The binder covers a largely helical surface of the cell division protein FtsJ from Cohnella, where lysines and arginines lie among tyrosines and aliphatic side chains. It is a nanobody of 117 residues, numbered sequentially rather than by an antibody scheme. All structures and binding outcomes here are computational estimates, and none has been measured.

Target sequence: MKNLFLDDKRVAPDGYVLVKSVRQCIEYLERNAVARLSLDYNLGKNKPKGYRVALYMVRRKKFPPHITIHSNSPRGRMKMYRLLARHKPKGVSLEIRPLPTPLK

Starting binder: QVQLAESGGGLVQPGGSLRLSCSASGGTDKIALMGWYRQAPGKQRELVASILLEDPSITNYADSVKGRFTISRDNVEKRVYLEMNNLKPEDTAVYYCNAQDDDDDYWGQGTQVTVSS

The predicted pose of the binder on its target:
């Protein structure tokens, strides 16, 4: 299984595959088993937000076992956190790490 | 730009029923999620129920309202309903309609629901 890091600017932590857009992130999730997903909210000017990946997971009922929100945007990370916390199944871990920190 | 209009609040006896309605207008094409929050005096605003507009089978309810409240949407318009049955005094609050796109949350002005003997 893979570890996936969504961020348009930061370097992915060791052991993570980097994707830079909502589209790339969703395509990767559709084609691969992902153990750990770390999400940013802001992905560039006029680009879809990481919230769209959270909506995708809820819509498809398909969640990686470990989800981290690493956004520095307080409003954006809480928007994603609330959506995911309310819809994730038991056993899926969800945490906020405002600085990019790999969890393993 | 997005405007939310709520209706249906009021005074009702315990065990009674109310139906809230909320319509969204003005730039609504990107709204993905709609729902209801409530705030009682001295308490924080809390989620009551939400519904995904693209798939109305995807809903979420606060534990305290499960089995008593039902959220639903209109098939055509950006409108959601909250059917509130078996109302209890602890359901007394201002109920706010909420709509979310990927950038913003939008809030209605609120409608008072009072459950009292």
């Amino acid at each position: 299984m893979k570890n996936l890091f969504l961020d348009d600017k930061r370097v992915a932590p060791d052991g993570y595959v980097l994707v830079k857009s909502v589209r790339q992130c969703i395509e990767y999730l559709e084609r691969n088993a992902v153990a750990r997903l770390s999400l940013d909210y802001n992905l560039g000017k006029n680009k879809p937000k990481g919230y769209r990946v959270a909506l995708y997971m809820v819509r498809r009922k398909k969640f990686p076992p470990h989800i981290t929100i690493h956004s520095n945007s307080p409003r954006g990370r809480m928007k994603m956190y609330r959506l995911l916390a309310r819809h994730k199944p038991k056993g899926v871990s969800l945490e906020i790490r405002p600085l990019p920190t790999p969890l393993k | 730009q997005v405007q939310l209009a709520e209706s249906g609040g009021g005074l009702v006896q315990p065990g009674g029923s109310l139906r809230l309605s909320c319509s969204a207008s003005g730039g609504t094409d990107k709204i993905a999620l709609m729902g209801w929050y409530r705030q009682a005096p001295g308490k924080q605003r809390e989620l009551v129920a939400s519904i995904l507009l693209e798939d109305p089978s995807i809903t979420n309810y606060a534990d305290s309202v499960k089995g008593r409240f039902t959220i639903s949407r209109d098939n055509v318009e950006k409108r959601v309903y909250l059917e509130m049955n078996n109302l209890k005094p602890e359901d007394t609050a201002v109920y706010y309609c909420n709509a979310q796109d990927d950038d913003d949350d939008y809030w209605g002005q609120g409608t008072q629901v009072t459950v009292s003997s």

Initially, the binder's CDR3 lays Gln100 and a run of aspartates, Asp101 to Asp105, against target Tyr41, Lys49, Tyr51, Arg52, Arg75 and Lys79. CDR1 meets target Leu55, CDR2 sits around target Arg59, and the framework engages target Arg86. Each candidate is built from, and compared with, the best design so far, termed the baseline.

## Candidate 1

The CDR3 mutant D102Y/D103P is predicted to be strongly affinity-reducing. The original aspartates form salt bridges with target Arg52 and Lys49, respectively, whereas the variant cannot be placed reliably. Lost charge, aromatic bulk or proline's constrained backbone could each be responsible.

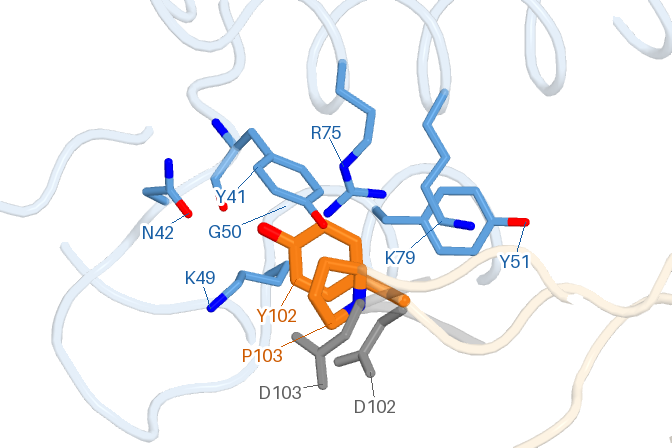
D102Y/D103P laid onto the baseline pose near target Tyr41, Lys49, Tyr51 and Arg75, with old side chains gray, new ones orange and target residues blue. Here and below, any dashes link polar atoms that lie close in one sampled model; the text follows the consensus of the predictions, so the two can differ.

## Candidate 2

Against the baseline, L33I/D105Y loses heavily on predicted affinity. Binder Leu33, in CDR1, only grazes target Tyr51 and Leu83, while binder Asp105 pairs with target Lys79. Removing that charge is a plausible cause, but no dependable pose emerges and neither substitution is isolated.

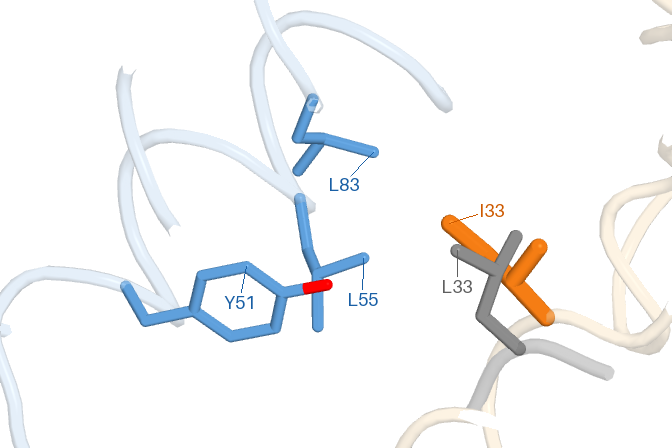
L33I beside target Tyr51, Leu55 and Leu83.

## Candidate 3

Carrying T59S/D104W, the modelled complex appears far less stable than the baseline. Binder Thr59, in CDR2, lightly brushes target His87, and binder Asp104 hydrogen-bonds to target Lys79 through its backbone. The new geometry is uncertain, although tryptophan may suit this basic patch poorly.

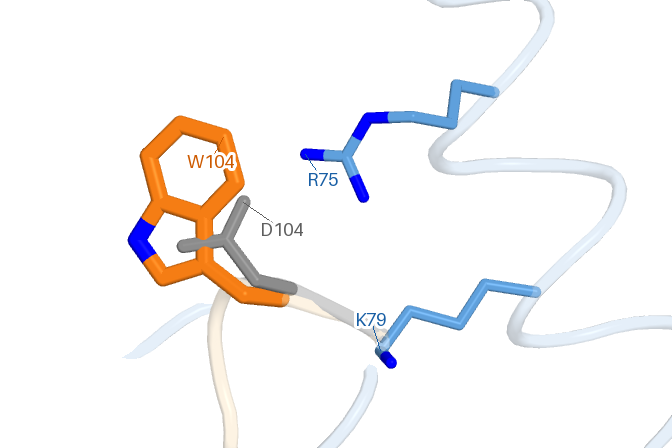
D104W superimposed on the baseline pose, with target Arg75 and Lys79.

## Candidate 4

Built from the baseline, E54S/D103S is the stronger predicted binder and is carried forward. The substitutions remove salt bridges to target Arg59 and Lys49, respectively. However, the backbone of binder Ser103 now hydrogen-bonds to target Tyr41 as well as Arg75, and binder Gln100 gains a bond to target Lys79. A better-seated CDR3 may outweigh the lost charge pairs.

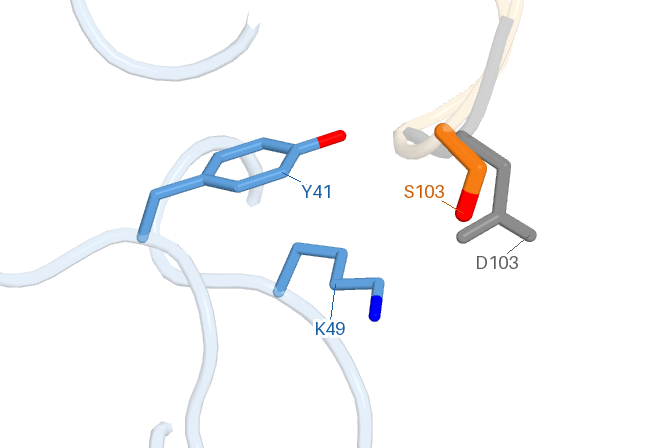
D103S beside target Tyr41 and Lys49.

## Candidate 5

Versus the baseline, D102F is expected to bind far worse. Binder Asp102 nestles among target Lys49, Tyr51 and Arg52, hydrogen-bonding to the lysine's backbone and pairing with the arginine. A phenyl ring can make neither polar interaction, which may explain why no convincing pose results.

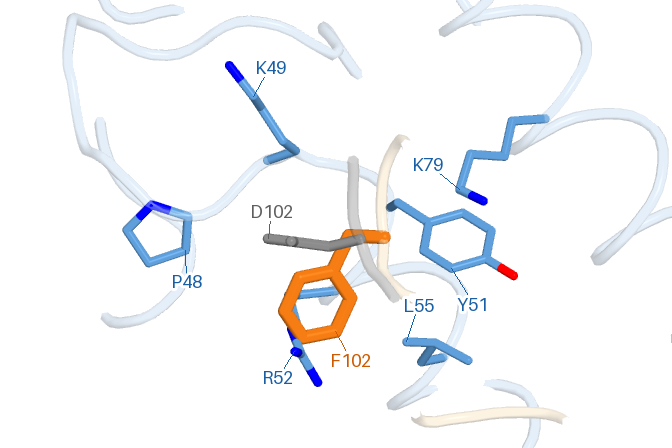
D102F overlaid on the baseline pose, among target Lys49, Tyr51 and Arg52.

## Candidate 6

In this model, L52Y/D55Q leaves the nanobody far worse at binding. In the baseline's CDR2, Leu52 rests against target Arg59, which binder Asp55 scarcely reaches. The variant's placement is unresolved, so crowding by tyrosine and weaker attraction to the arginine remain conjectures.

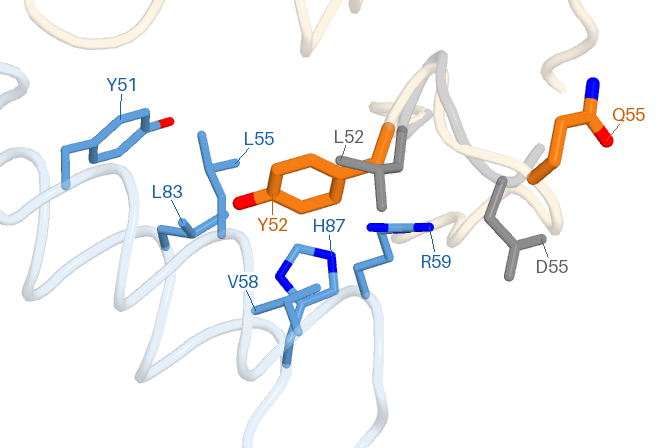
L52Y/D55Q laid onto the baseline pose near target Leu55, Val58 and Arg59.

## Candidate 7

The mutant L52I/Q100E is predicted to be affinity-enhancing and becomes the baseline. Binder position 52 shifts its packing from target Arg59 to the aliphatic Leu55 and Val58. Binder Glu100 keeps the hydrogen bond to target Tyr51, packs against it, and forms salt bridges with target Lys79 and Arg82. Elsewhere, binder Ser54 bonds to target Arg59, and binder Asp105 pairs with target Arg82. Both hydrophobic fit and charge complementarity may contribute.

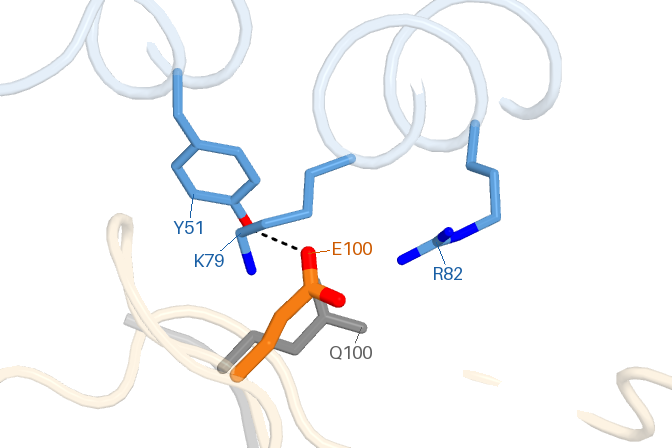
Q100E with target Tyr51, Lys79 and Arg82.

## Candidate 8

Against the baseline, D102T/S103I loses by a wide margin on computed affinity. Binder Thr102 still lies against target Tyr51 and Arg52, but lacks the salt bridge and the bond to the target Lys49 backbone. Binder Ile103 adds packing against that lysine, apparently too little to compensate.

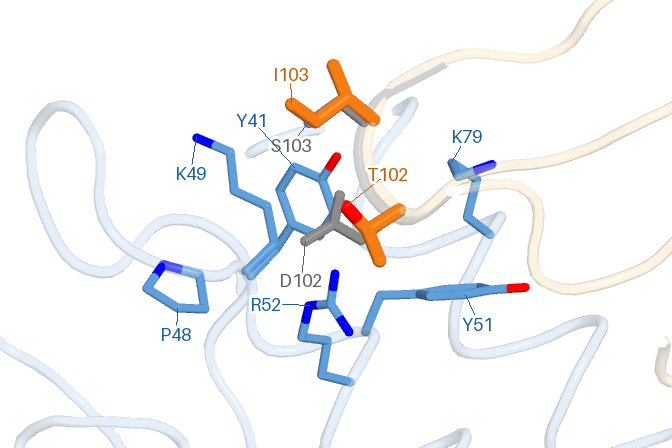
D102T/S103I among target Tyr41, Lys49, Tyr51 and Arg52.

## Candidate 9

With S54H/S103L, the modelled complex appears about as stable as the baseline, which is retained. Binder His54 loses the hydrogen bond to target Arg59, while binder Leu103 and Ile52 gain packing against target Lys49 and Arg59, respectively. These effects may cancel. The apparent tolerance of leucine also points to D102T as the likelier liability in candidate 8.

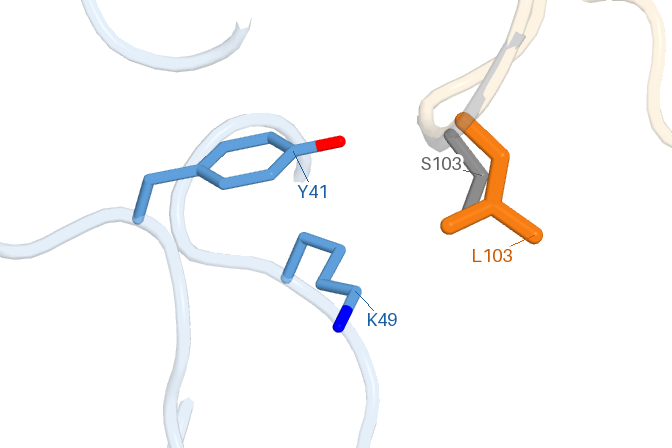
S103L beside target Tyr41 and Lys49.

## Candidate 10

The D102L variant is predicted to be a much weaker binder than the baseline, and its pose is uncertain. Leucine roughly resembles aspartate in shape but cannot pair with target Arg52, suggesting that packing alone is insufficient here.

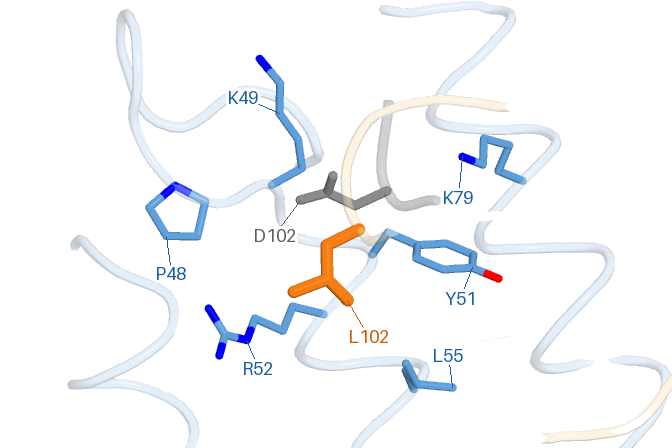
D102L among target Lys49, Tyr51 and Arg52.

## Candidate 11

Relative to the baseline, D101Q/D105Y is expected to bind far worse. Binder Asp101 hydrogen-bonds through its backbone to target Lys79, and binder Asp105 forms salt bridges with target Lys79 and Arg82. No trustworthy pose is obtained for the variant. It shares D105Y with candidate 2, casting suspicion on that substitution without isolating it.

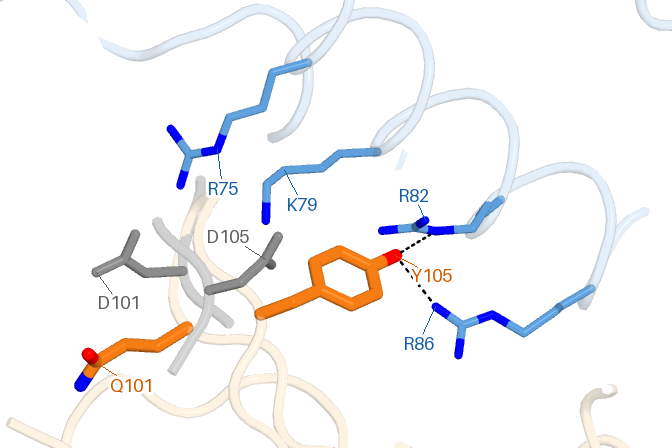
D101Q/D105Y near target Arg75, Lys79, Arg82 and Arg86.

## Candidate 12

In this model, D102E leaves the nanobody better at binding, and it joins the baseline. Glutamate preserves aspartate's contacts, including the salt bridge to target Arg52. In CDR1, Ala32 gains packing against target Tyr51, although binder Lys30 approaches the like-charged target Arg52. The extra methylene may let the binder settle more favorably while keeping its carboxylate engaged.

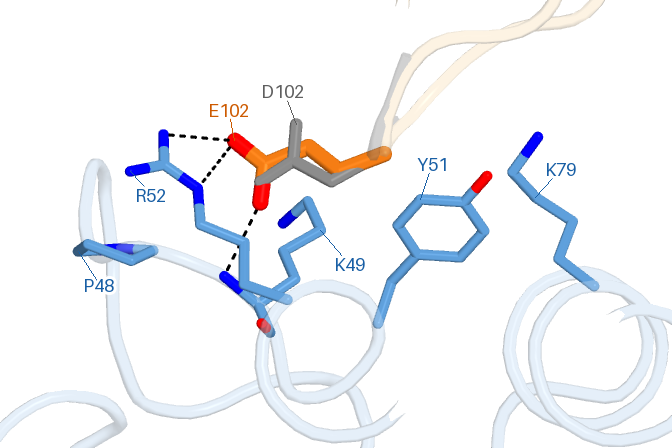
D102E among target Lys49, Tyr51 and Arg52.

## Candidate 13

The mutant S54G/D105S is predicted to be affinity-reducing. Binder Gly54 gives up the hydrogen bond to target Arg59, and binder Ser105 the salt bridge to target Lys79. Binder Ala32 and Glu100 also cease packing against target Tyr51. New contact between binder Ile52 and target Arg59 seems insufficient to offset these losses.

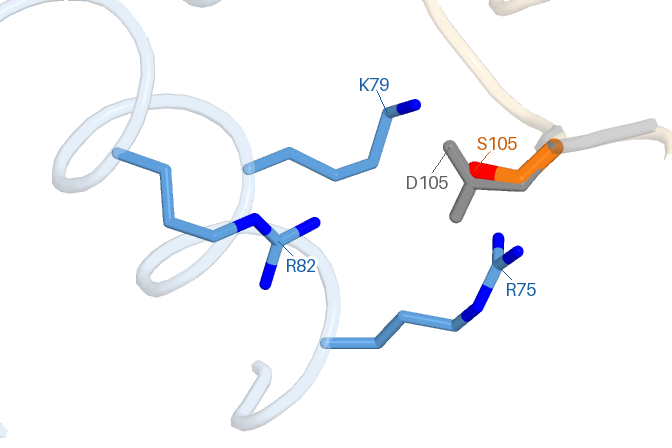
D105S with target Arg75, Lys79 and Arg82.

## Candidate 14

Against the baseline, L53I/P56G roughly ties on predicted affinity and is not adopted. Neither CDR2 position touches the target consistently, before or after substitution, which probably explains the tolerance.

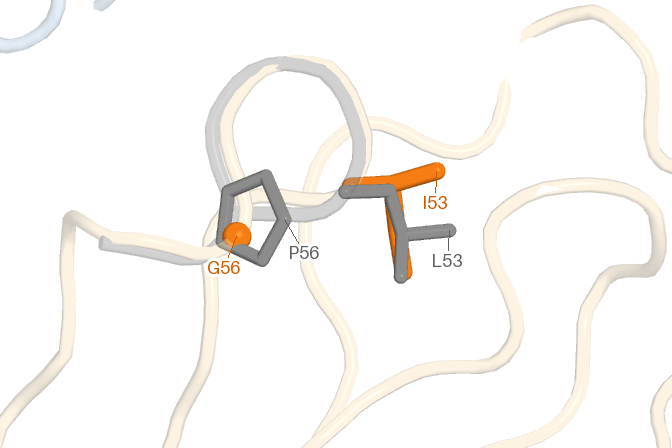
L53I/P56G, with no target residue close enough to draw.

## Candidate 15

Carrying L53I alone, the modelled complex appears about as stable as the baseline, which again stands. Isoleucine, like leucine, makes no persistent target contact here, suggesting that the preceding tie conceals no opposing effects.

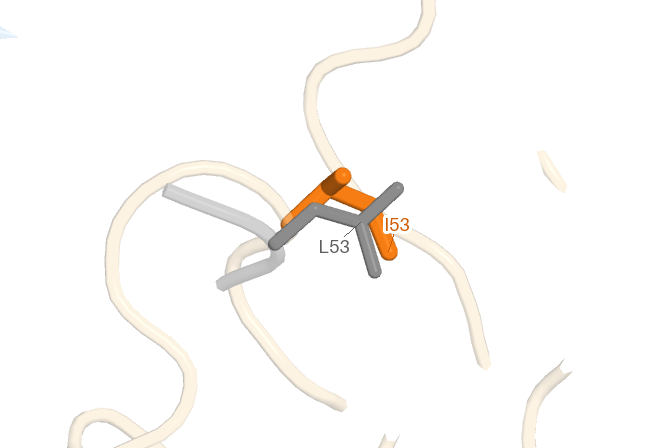
L53I, with no target residue within drawing range.

## Candidate 16

Built from the baseline, I58Q/E102D is by far the weaker predicted binder. In CDR2, Gln58 exchanges packing against target Val58 for a hydrogen bond to target Lys61. Binder Asp102 keeps its salt bridge but loses contact with target Lys49, while binder Ala32 and Asn60 lose packing against target Tyr51 and Arg86, respectively. Reversing D102E probably explains part of the decline, and the polar glutamine may add to it.

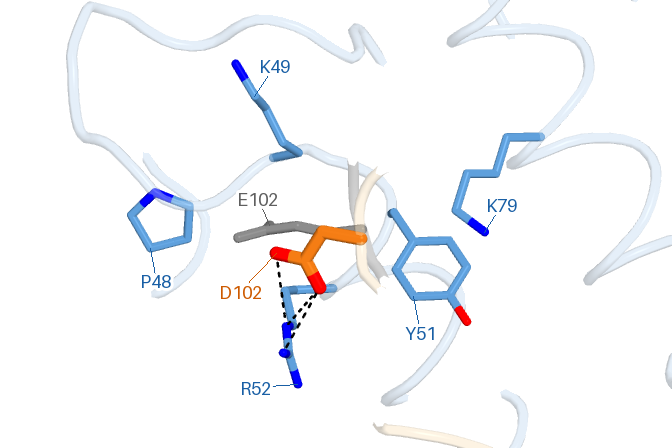
E102D among target Lys49, Tyr51 and Arg52.

## The resulting interface

The best design overall is candidate 12, which carries L52I/E54S/Q100E/D102E/D103S and is predicted to bind far better than the starting nanobody.

Final binder: QVQLAESGGGLVQPGGSLRLSCSASGGTDKIALMGWYRQAPGKQRELVASIILSDPSITNYADSVKGRFTISRDNVEKRVYLEMNNLKPEDTAVYYCNAEDESDDYWGQGTQVTVSS

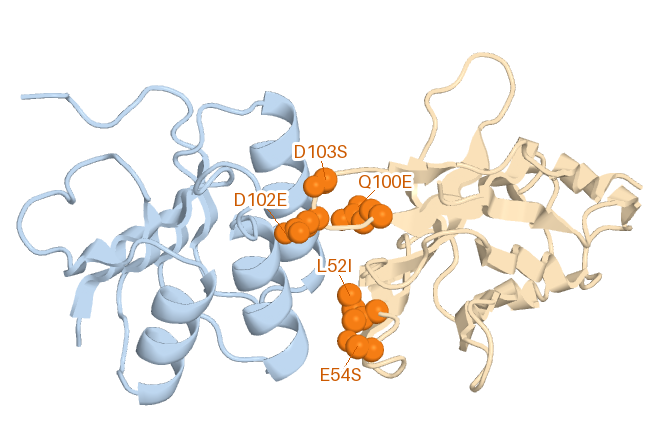
The whole final complex, with the target pale blue, the binder pale orange and side chains that differ from the start as orange spheres.

The predictions favor an acidic CDR3 with well-placed charges. The clearest preference is for a carboxylate at binder position 102, ideally glutamate, facing target Lys49, Tyr51 and Arg52. Binder Glu100 and Asp105 pair with target Lys79, and binder Asp104 with target Arg75, although the support for these comes from combined substitutions. Position 103 needs no charge and appears to accept serine or leucine.

Beyond CDR3, the favored design places aliphatic side chains at positions 52 and 58 against target Leu55 and Val58, and a small hydrogen-bonding residue at 54 beside target Arg59. Binder Ala32 rests against target Tyr51, while framework Tyr37, Leu47 and Asn60, never varied, hold target Arg86. The predictions argue against uncharged residues at binder position 102 and, less directly, against aromatic bulk at 52, 104 or 105 and loss of the acid at 105. The substitutions tried at 53 and 56, which lack lasting target contact, offer no predicted benefit.